# Tuning a minibinder against ribonuclease P protein

The target is the protein component of ribonuclease P from Betaproteobacteria.

Target sequence: MNSRGPVADSGRLGFGRAFRLLRPQEFAAVFSARRTSRGTRFVLHYKENGLPHPRLGLVIPKKLARTAVLRNAIKRQAREAFRLNRPGLPAFDLVLRLVQPVTLGEKSDWRVEIGELFGRFVTAGHKKPVADGREGNSA

Starting binder: DEYFEEFENLSLEELMRSYRELFELREEYKEEKESADGEEAEEIEEIIELLEEIMEEILYQIRKKLQ

Predicted starting complex, target first:
């Protein structure tokens, strides 16, 4: 009986807080780096962070995801995709931003897109993902 | 209300400081936009809009703490 994931919400294992952007300045710094990877419904902004691990921030405007149910669904999918890809992600601060209106009927499409956006950065044993990542993700 | 629930753990003092810092950064981008060409100007405008979204969330959190 070893509940590994007793999700310490106060930053216990640090999964929730250590891996999240928490301060407004952190979001602003990522946006100011002007580095993006664009999907259809999402843009992933990124910046090297100097930490031993990546971090995630989310921007889900209410005008594009009107209900709390919809916004929470996107948040859950983004965090799951981040968690799954985290072992291979470089030490970037990453902000996933919704840029198109969405509906719950599109959840599988969001998941595919979000997973693909993070996957472009998975570099464990891979070549330079910046330029090759675009080409490599197509392969 | 925008989705930045992490900001609700910030103190009132930290929120006010963050607002001021982002205001100054936005002003710097407005100046940079004045000399940018059409495509670069649009990119800078997007950053300005993102900064304004963050600033609106900071104001929302400040209002919540004063409630």
């Amino acid at each position: 009986m070893n509940s590994r994931g007793p999700v310490a919400d106060s930053g216990r294992l640090g999964f929730g807080r250590a891996f999240r952007l928490l301060r407004p300045q952190e979001f602003a710094a990522v946006f100011s780096a002007r580095r993006t990877s664009r999907g259809t419904r999402f843009v992933l902004h990124y910046k090297e962070n100097g930490l031993p691990h990546p971090r995630l921030g989310l921007v889900i405007p209410k005008k594009l995801a009107r209900t709390a149910v919809l916004r929470n669904a996107i948040k859950r999918q983004a965090r799951e995709a981040f968690r799954l890809n985290r072992p291979g992600l470089p030490a970037f601060d990453l902000v996933l931003r919704l840029v198109q209106p969405v509906t719950l009927g599109e959840k599988s499409d969001w998941r595919v897109e979000i997973g693909e956006l993070f996957g472009r950065f998975v570099t464990a044993g891979h070549k330079k993902p910046v330029a090759d990542g675009r080409e490599g993700n197509s392969a | 209300d925008e989705y930045f629930e992490e900001f609700e753990n910030l103190s009132l003092e930290e929120l006010m400081r963050s607002y001021r810092e982002l205001f100054e950064l936005r002003e710097e981008y407005k100046e940079e936009k004045e000399s940018a060409d059409g495509e670069e100007a649009e990119e800078i405008e997007e950053i300005i809009e993102l900064l304004e979204e963050i600033m609106e969330e900071i104001l929302y959190q400040i209002r919540k703490k004063l409630q």

All structures here, and the effect of every substitution, come from computer prediction rather than measurement.

## 1. D1->L + L22->V

D1->L + L22->V is predicted to bind worse than the starting design, which remains the parent (the best design so far). Binder position 1 only grazes target K62 either way. Binder L22, on helix 2, rests against target Q25 and A28, whereas the shorter valine meets P24 instead. The salt bridge from binder E6 to target R79 also disappears. Reduced reach at position 22 is a plausible cause.

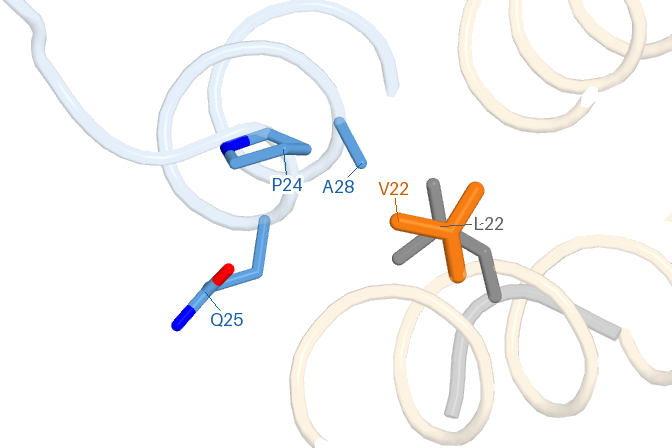
Binder L22->V beside target P24, Q25 and A28, with the old side chain gray, the new one orange and target residues blue. Each close-up shows one of several predicted models, with close polar atoms joined by dashes; only those that persist from model to model count as bonds in the text.

## 2. L10->R + E32->S + E53->H

Predicted binding is far worse with L10->R + E32->S + E53->H. In the parent, binder L10 sits against target P24, E32 pairs with target R34, and E53 hardly participates. The variant cannot be placed reliably, so its contacts are unknown. Putting a charge on a nonpolar contact and removing two acids probably suits this arginine-rich site poorly.

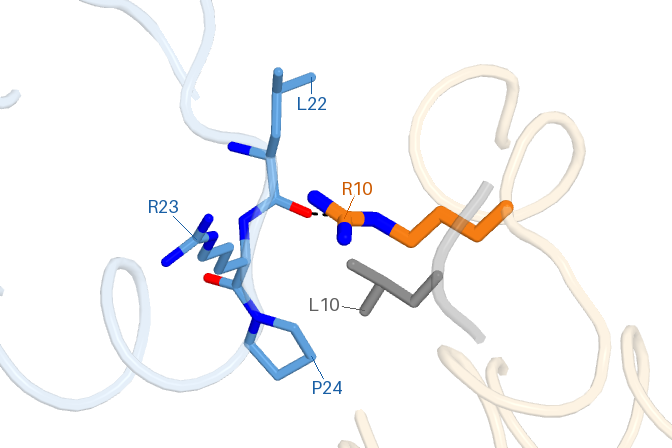
Binder L10->R with target L22, R23 and P24.

## 3. R17->E + Y29->K

R17->E + Y29->K is predicted to bind better and becomes the parent. Binder position 17 has no lasting contact before or after, while K29 gives up the tyrosine's hydrogen bond and packing with target S32. The contacts do not explain the gain.

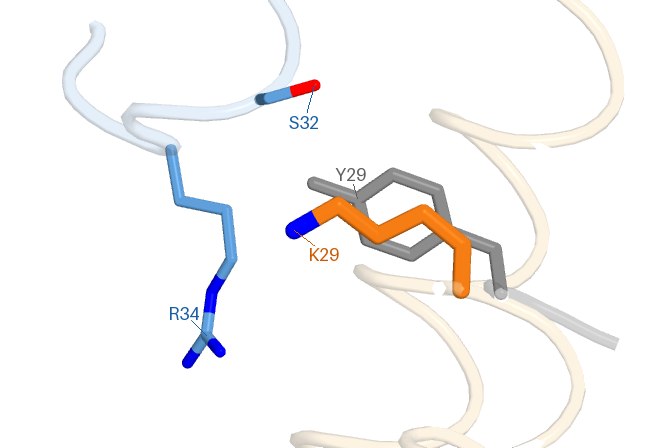
Binder Y29->K near target S32 and R34.

## 4. D1->L + E46->Y + I54->F

With D1->L + E46->Y + I54->F, the design is predicted to bind worse. On binder helix 3, E46 forms salt bridges with target R38 and R97; tyrosine offers only packing and a hydrogen bond to R97. Binder F54 covers target P24, F27 and F31, as isoleucine does, and position 1 stays marginal. The lost charge pairing looks the likeliest cost.

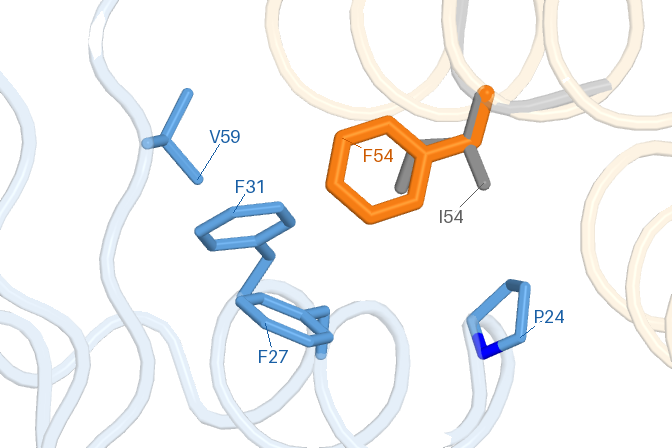
Binder I54->F among target P24, F27, F31 and V59, with the old binder overlaid on the new pose.

## 5. E2->K + E5->M + L10->K

The combination E2->K + E5->M + L10->K is predicted to bind far worse. In the parent, binder E2 pairs with target R20, K75 and R79, and E5 also pairs with K75. Those salt bridges vanish, although M5 finds target F27 and V59. Binder K10 also loses the leucine's hold on target P24. As in variant 2, removing acids and charging position 10 come together, so either or both may be responsible.

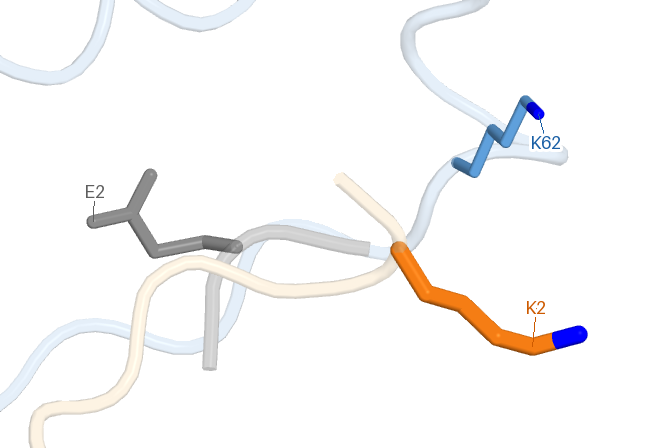
Binder E2->K near target K62, with the old binder overlaid on the new pose.

## 6. F7->A + I58->V

F7->A + I58->V makes predicted binding worse. Binder F7, on helix 1, nestles among target L22, R23, P24 and F27, and alanine keeps none of these contacts. Binder V58 still reaches target P24, which suggests that the missing ring matters more. New packing by binder F4, L25 and I54 apparently cannot compensate.

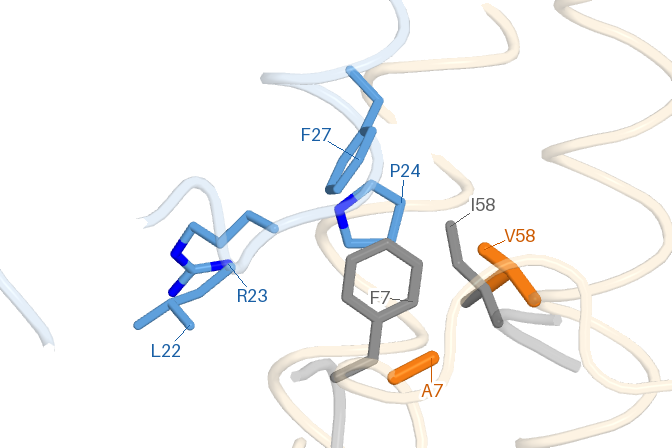
Binder F7->A + I58->V with target L22, R23, P24 and F27.

## 7. S18->V + I47->W

The S18->V + I47->W variant is predicted to bind far worse. In the parent, binder S18 lies against target P24 and hydrogen-bonds to Q25, while binder I47 fits against target F31, S32 and R34. No trustworthy arrangement emerges for the variant. Tryptophan may be too bulky here, or branched valine may crowd position 18.

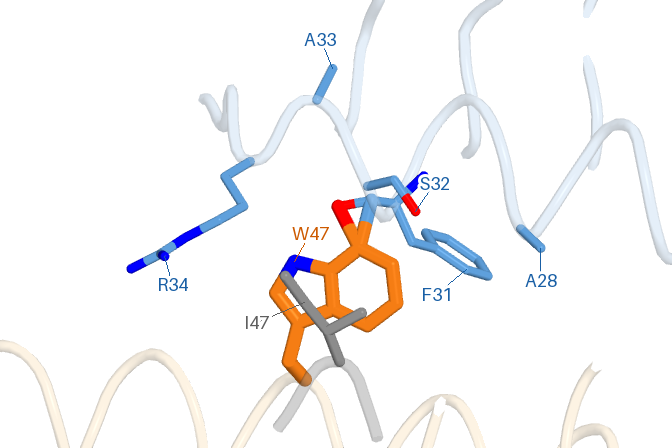
Binder I47->W beside target A28, F31, S32 and R34.

## 8. Y3->M + E14->Q

Y3->M + E14->Q is predicted to bind better, and both substitutions carry forward. In the binder's N-terminal loop, Y3 contacts target V59. Methionine keeps that contact, adds target P61, and forms a backbone-to-backbone hydrogen bond with target I60. Its flexibility may let the loop settle closer. Binder Q14 gives up a salt bridge with target R23, while E5 gains one with target R79.

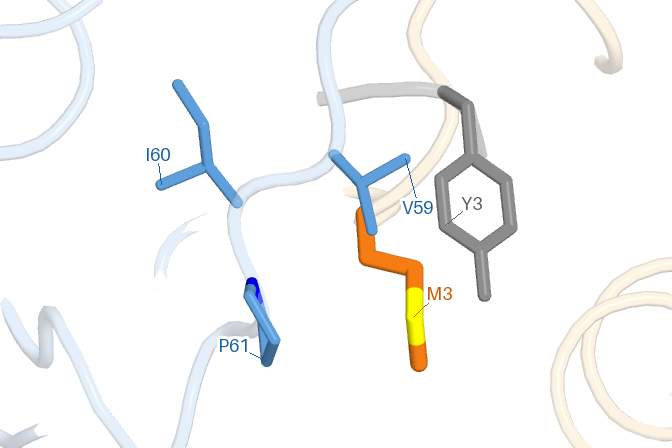
Binder Y3->M along target V59, I60 and P61, with the old binder overlaid on the new pose.

## 9. D1->W + F4->L

Binding is predicted to be worse for D1->W + F4->L. Binder W1 trades a salt bridge with target R71 for packing against V59 and P61, and binder M3 loses its own P61 contact. Binder F4 sits against target F27 and V59, but leucine merely brushes F27 and L58. The lost charge, the lost ring and competition for P61 could each contribute.

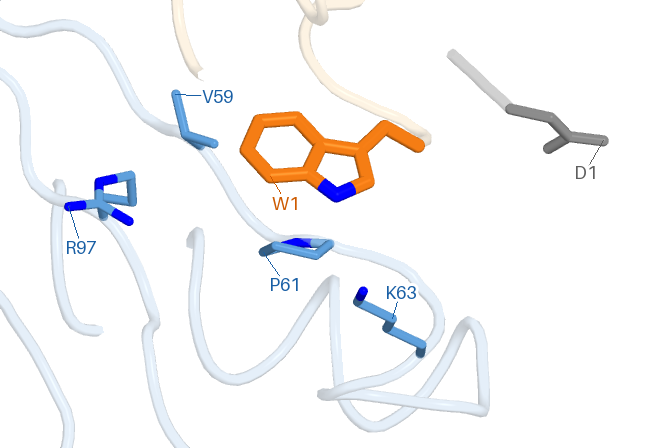
Binder D1->W with target V59, P61, K63 and R97, the old binder overlaid on the new pose.

## 10. E40->Y + I47->T

E40->Y + I47->T gives better predicted binding and becomes the parent. Binder Y40 still leans on target R34 but cannot form the glutamate's salt bridge. Binder T47 retains target S32 while releasing F31 and R34. Since contacts are lost rather than gained, they leave the improvement unexplained.

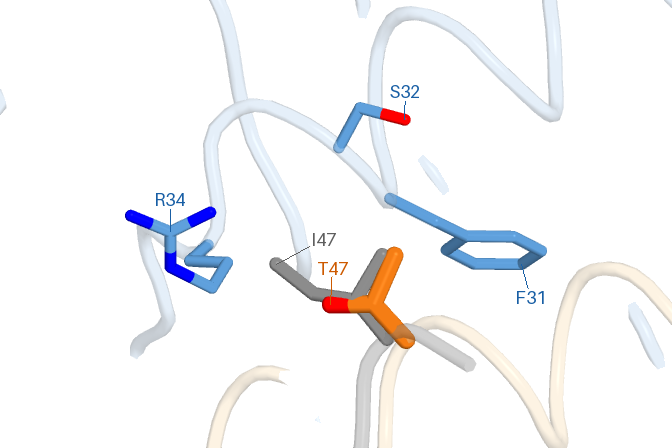
Binder I47->T facing target F31, S32 and R34.

## 11. E42->A + I44->L + I58->T

E42->A + I44->L + I58->T is predicted to bind worse. Binder position 42 has no steady partner either way, and L44 loses a faint contact with target R34. Binder I58 rests on target P24, which the smaller, more polar threonine scarcely reaches. The hydrogen bonds from binder M3 to target I60 and from binder E21 to target Q25 also disappear.

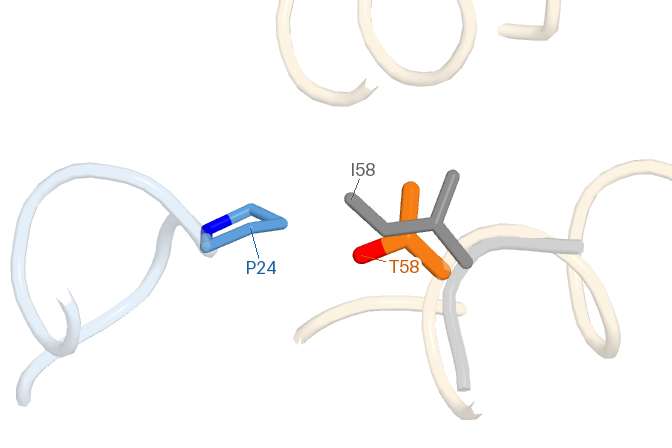
Binder I58->T next to target P24.

## 12. I44->L + I58->T

On their own, I44->L + I58->T are also predicted to bind worse than the parent, so the loss does not require E42->A. Here binder T58 does reach target P24, but helix 2 loosens: E21 loses its hydrogen bond to target Q25, and binder L22 leaves target Q25 and A28. Isoleucine at 58 may help seat the helices, though position 44 could share the responsibility.

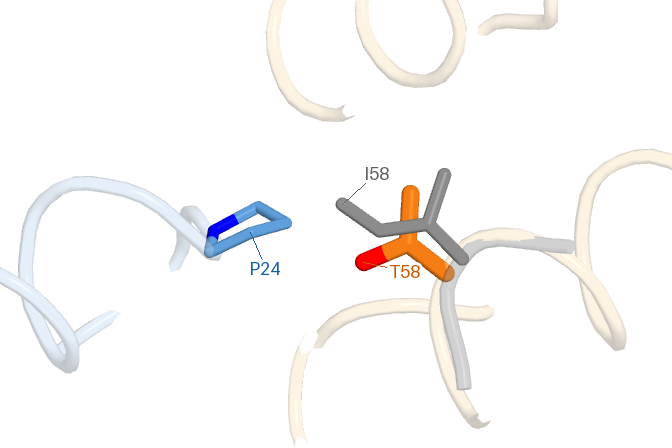
Binder I58->T and target P24 in this variant.

## 13. E21->Y + Y40->D + E53->M

Predicted binding is better with E21->Y + Y40->D + E53->M, and all three carry forward. Binder E53 has no steady partner, whereas methionine reaches the hydrophobic target residues F31 and V59. Binder D40 replaces packing against target R34 with a salt bridge and a backbone hydrogen bond. Binder Y21 stays against target Q25 without the glutamate's hydrogen bond. Both M53 and D40 look chemically well matched, but neither is tested alone.

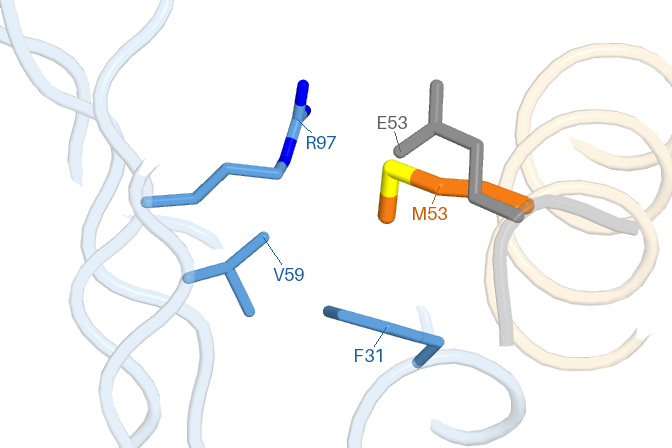
Binder E53->M with target F31, V59 and R97.

## 14. E6->D + E43->Q + L50->Y

E6->D + E43->Q + L50->Y is predicted to bind worse. The shorter binder D6 keeps its salt bridge with target R20 but stops packing against it. Binder Q43 moves onto target R34, and binder D40 loses its salt bridge there. Binder Y50 retains target F31 and R97, adding H45 and a hydrogen bond to R97. Extra contacts evidently need not mean a better fit.

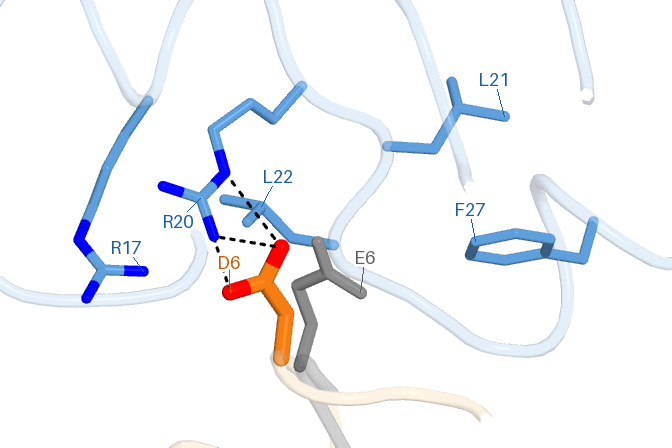
Binder E6->D near target R20, L21, L22 and F27.

## 15. S18->G + T47->V

S18->G + T47->V leaves predicted binding about the same, so the parent stays. Binder G18 loses the serine's packing against target P24 and its hydrogen bond to Q25. Binder V47 sits against target F31, S32 and R34, which threonine only skims in this parent. A loss and a gain may cancel, or both may be minor.

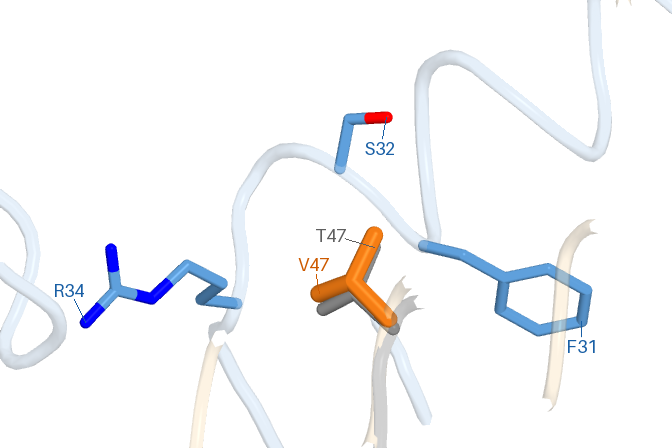
Binder T47->V facing target F31, S32 and R34.

## 16. E5->L + L51->I

With E5->L + L51->I, the design is predicted to bind worse. Binder L5 cannot replace the glutamate's salt bridges with target K75 and R79. Binder I51 has only a glancing contact with target A28, where leucine packs, and binder L22 slips off target P24 and A28. Both charge and shape may contribute.

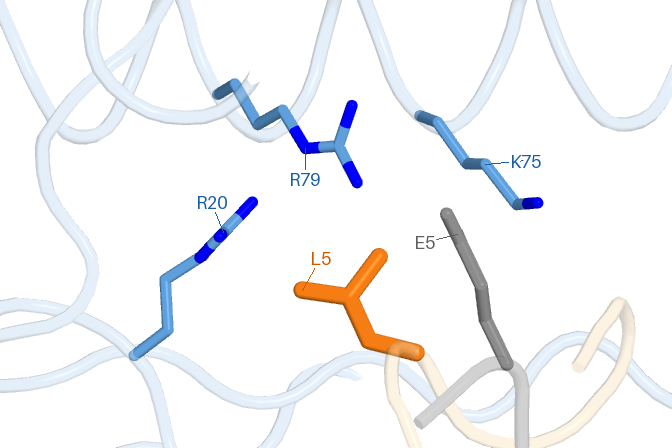
Binder E5->L with target R20, K75 and R79.

## The final design and what the target wants

The overall best is variant 13, predicted to bind far better than the start, with a confidently modelled interface. It carries Y3->M + E14->Q + R17->E + E21->Y + Y29->K + E40->D + I47->T + E53->M.

Final binder: DEMFEEFENLSLEQLMESYRYLFELREEKKEEKESADGEDAEEIEETIELLEMIMEEILYQIRKKLQ

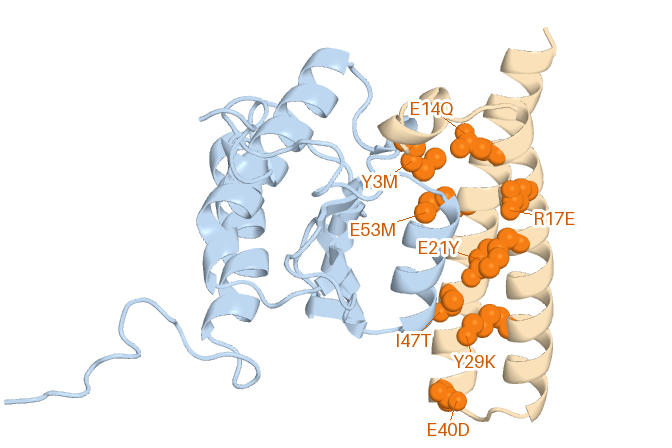
The whole final complex, with the target pale blue, the binder pale orange and side chains that differ from the start as orange spheres.

The predictions favor a hydrophobic center over target P24, F27, A28, F31 and V59. The binder supplies it with aromatic F4 and F7, aliphatic L10, L22, L50, L51, I54 and I58, and flexible M53, while M3 lies along target V59 to P61.

Around that center, they favor acids facing the target's basic residues: binder E2 with target R71, E5 with K75 and R79, E6 with R20, D40 with R34, and E46 with R38 and R97. Not every salt bridge is needed, as binder E14 shows. Positions 18 and 47 tolerate small side chains.

Because substitutions come in groups, the lessons for single positions remain inferences. The predictions argue against stripping acids from binder positions 2, 5 and 46, placing a positive charge at 10, shrinking F4, F7, L22 or I58, and adding bulk at 18 and 47 together.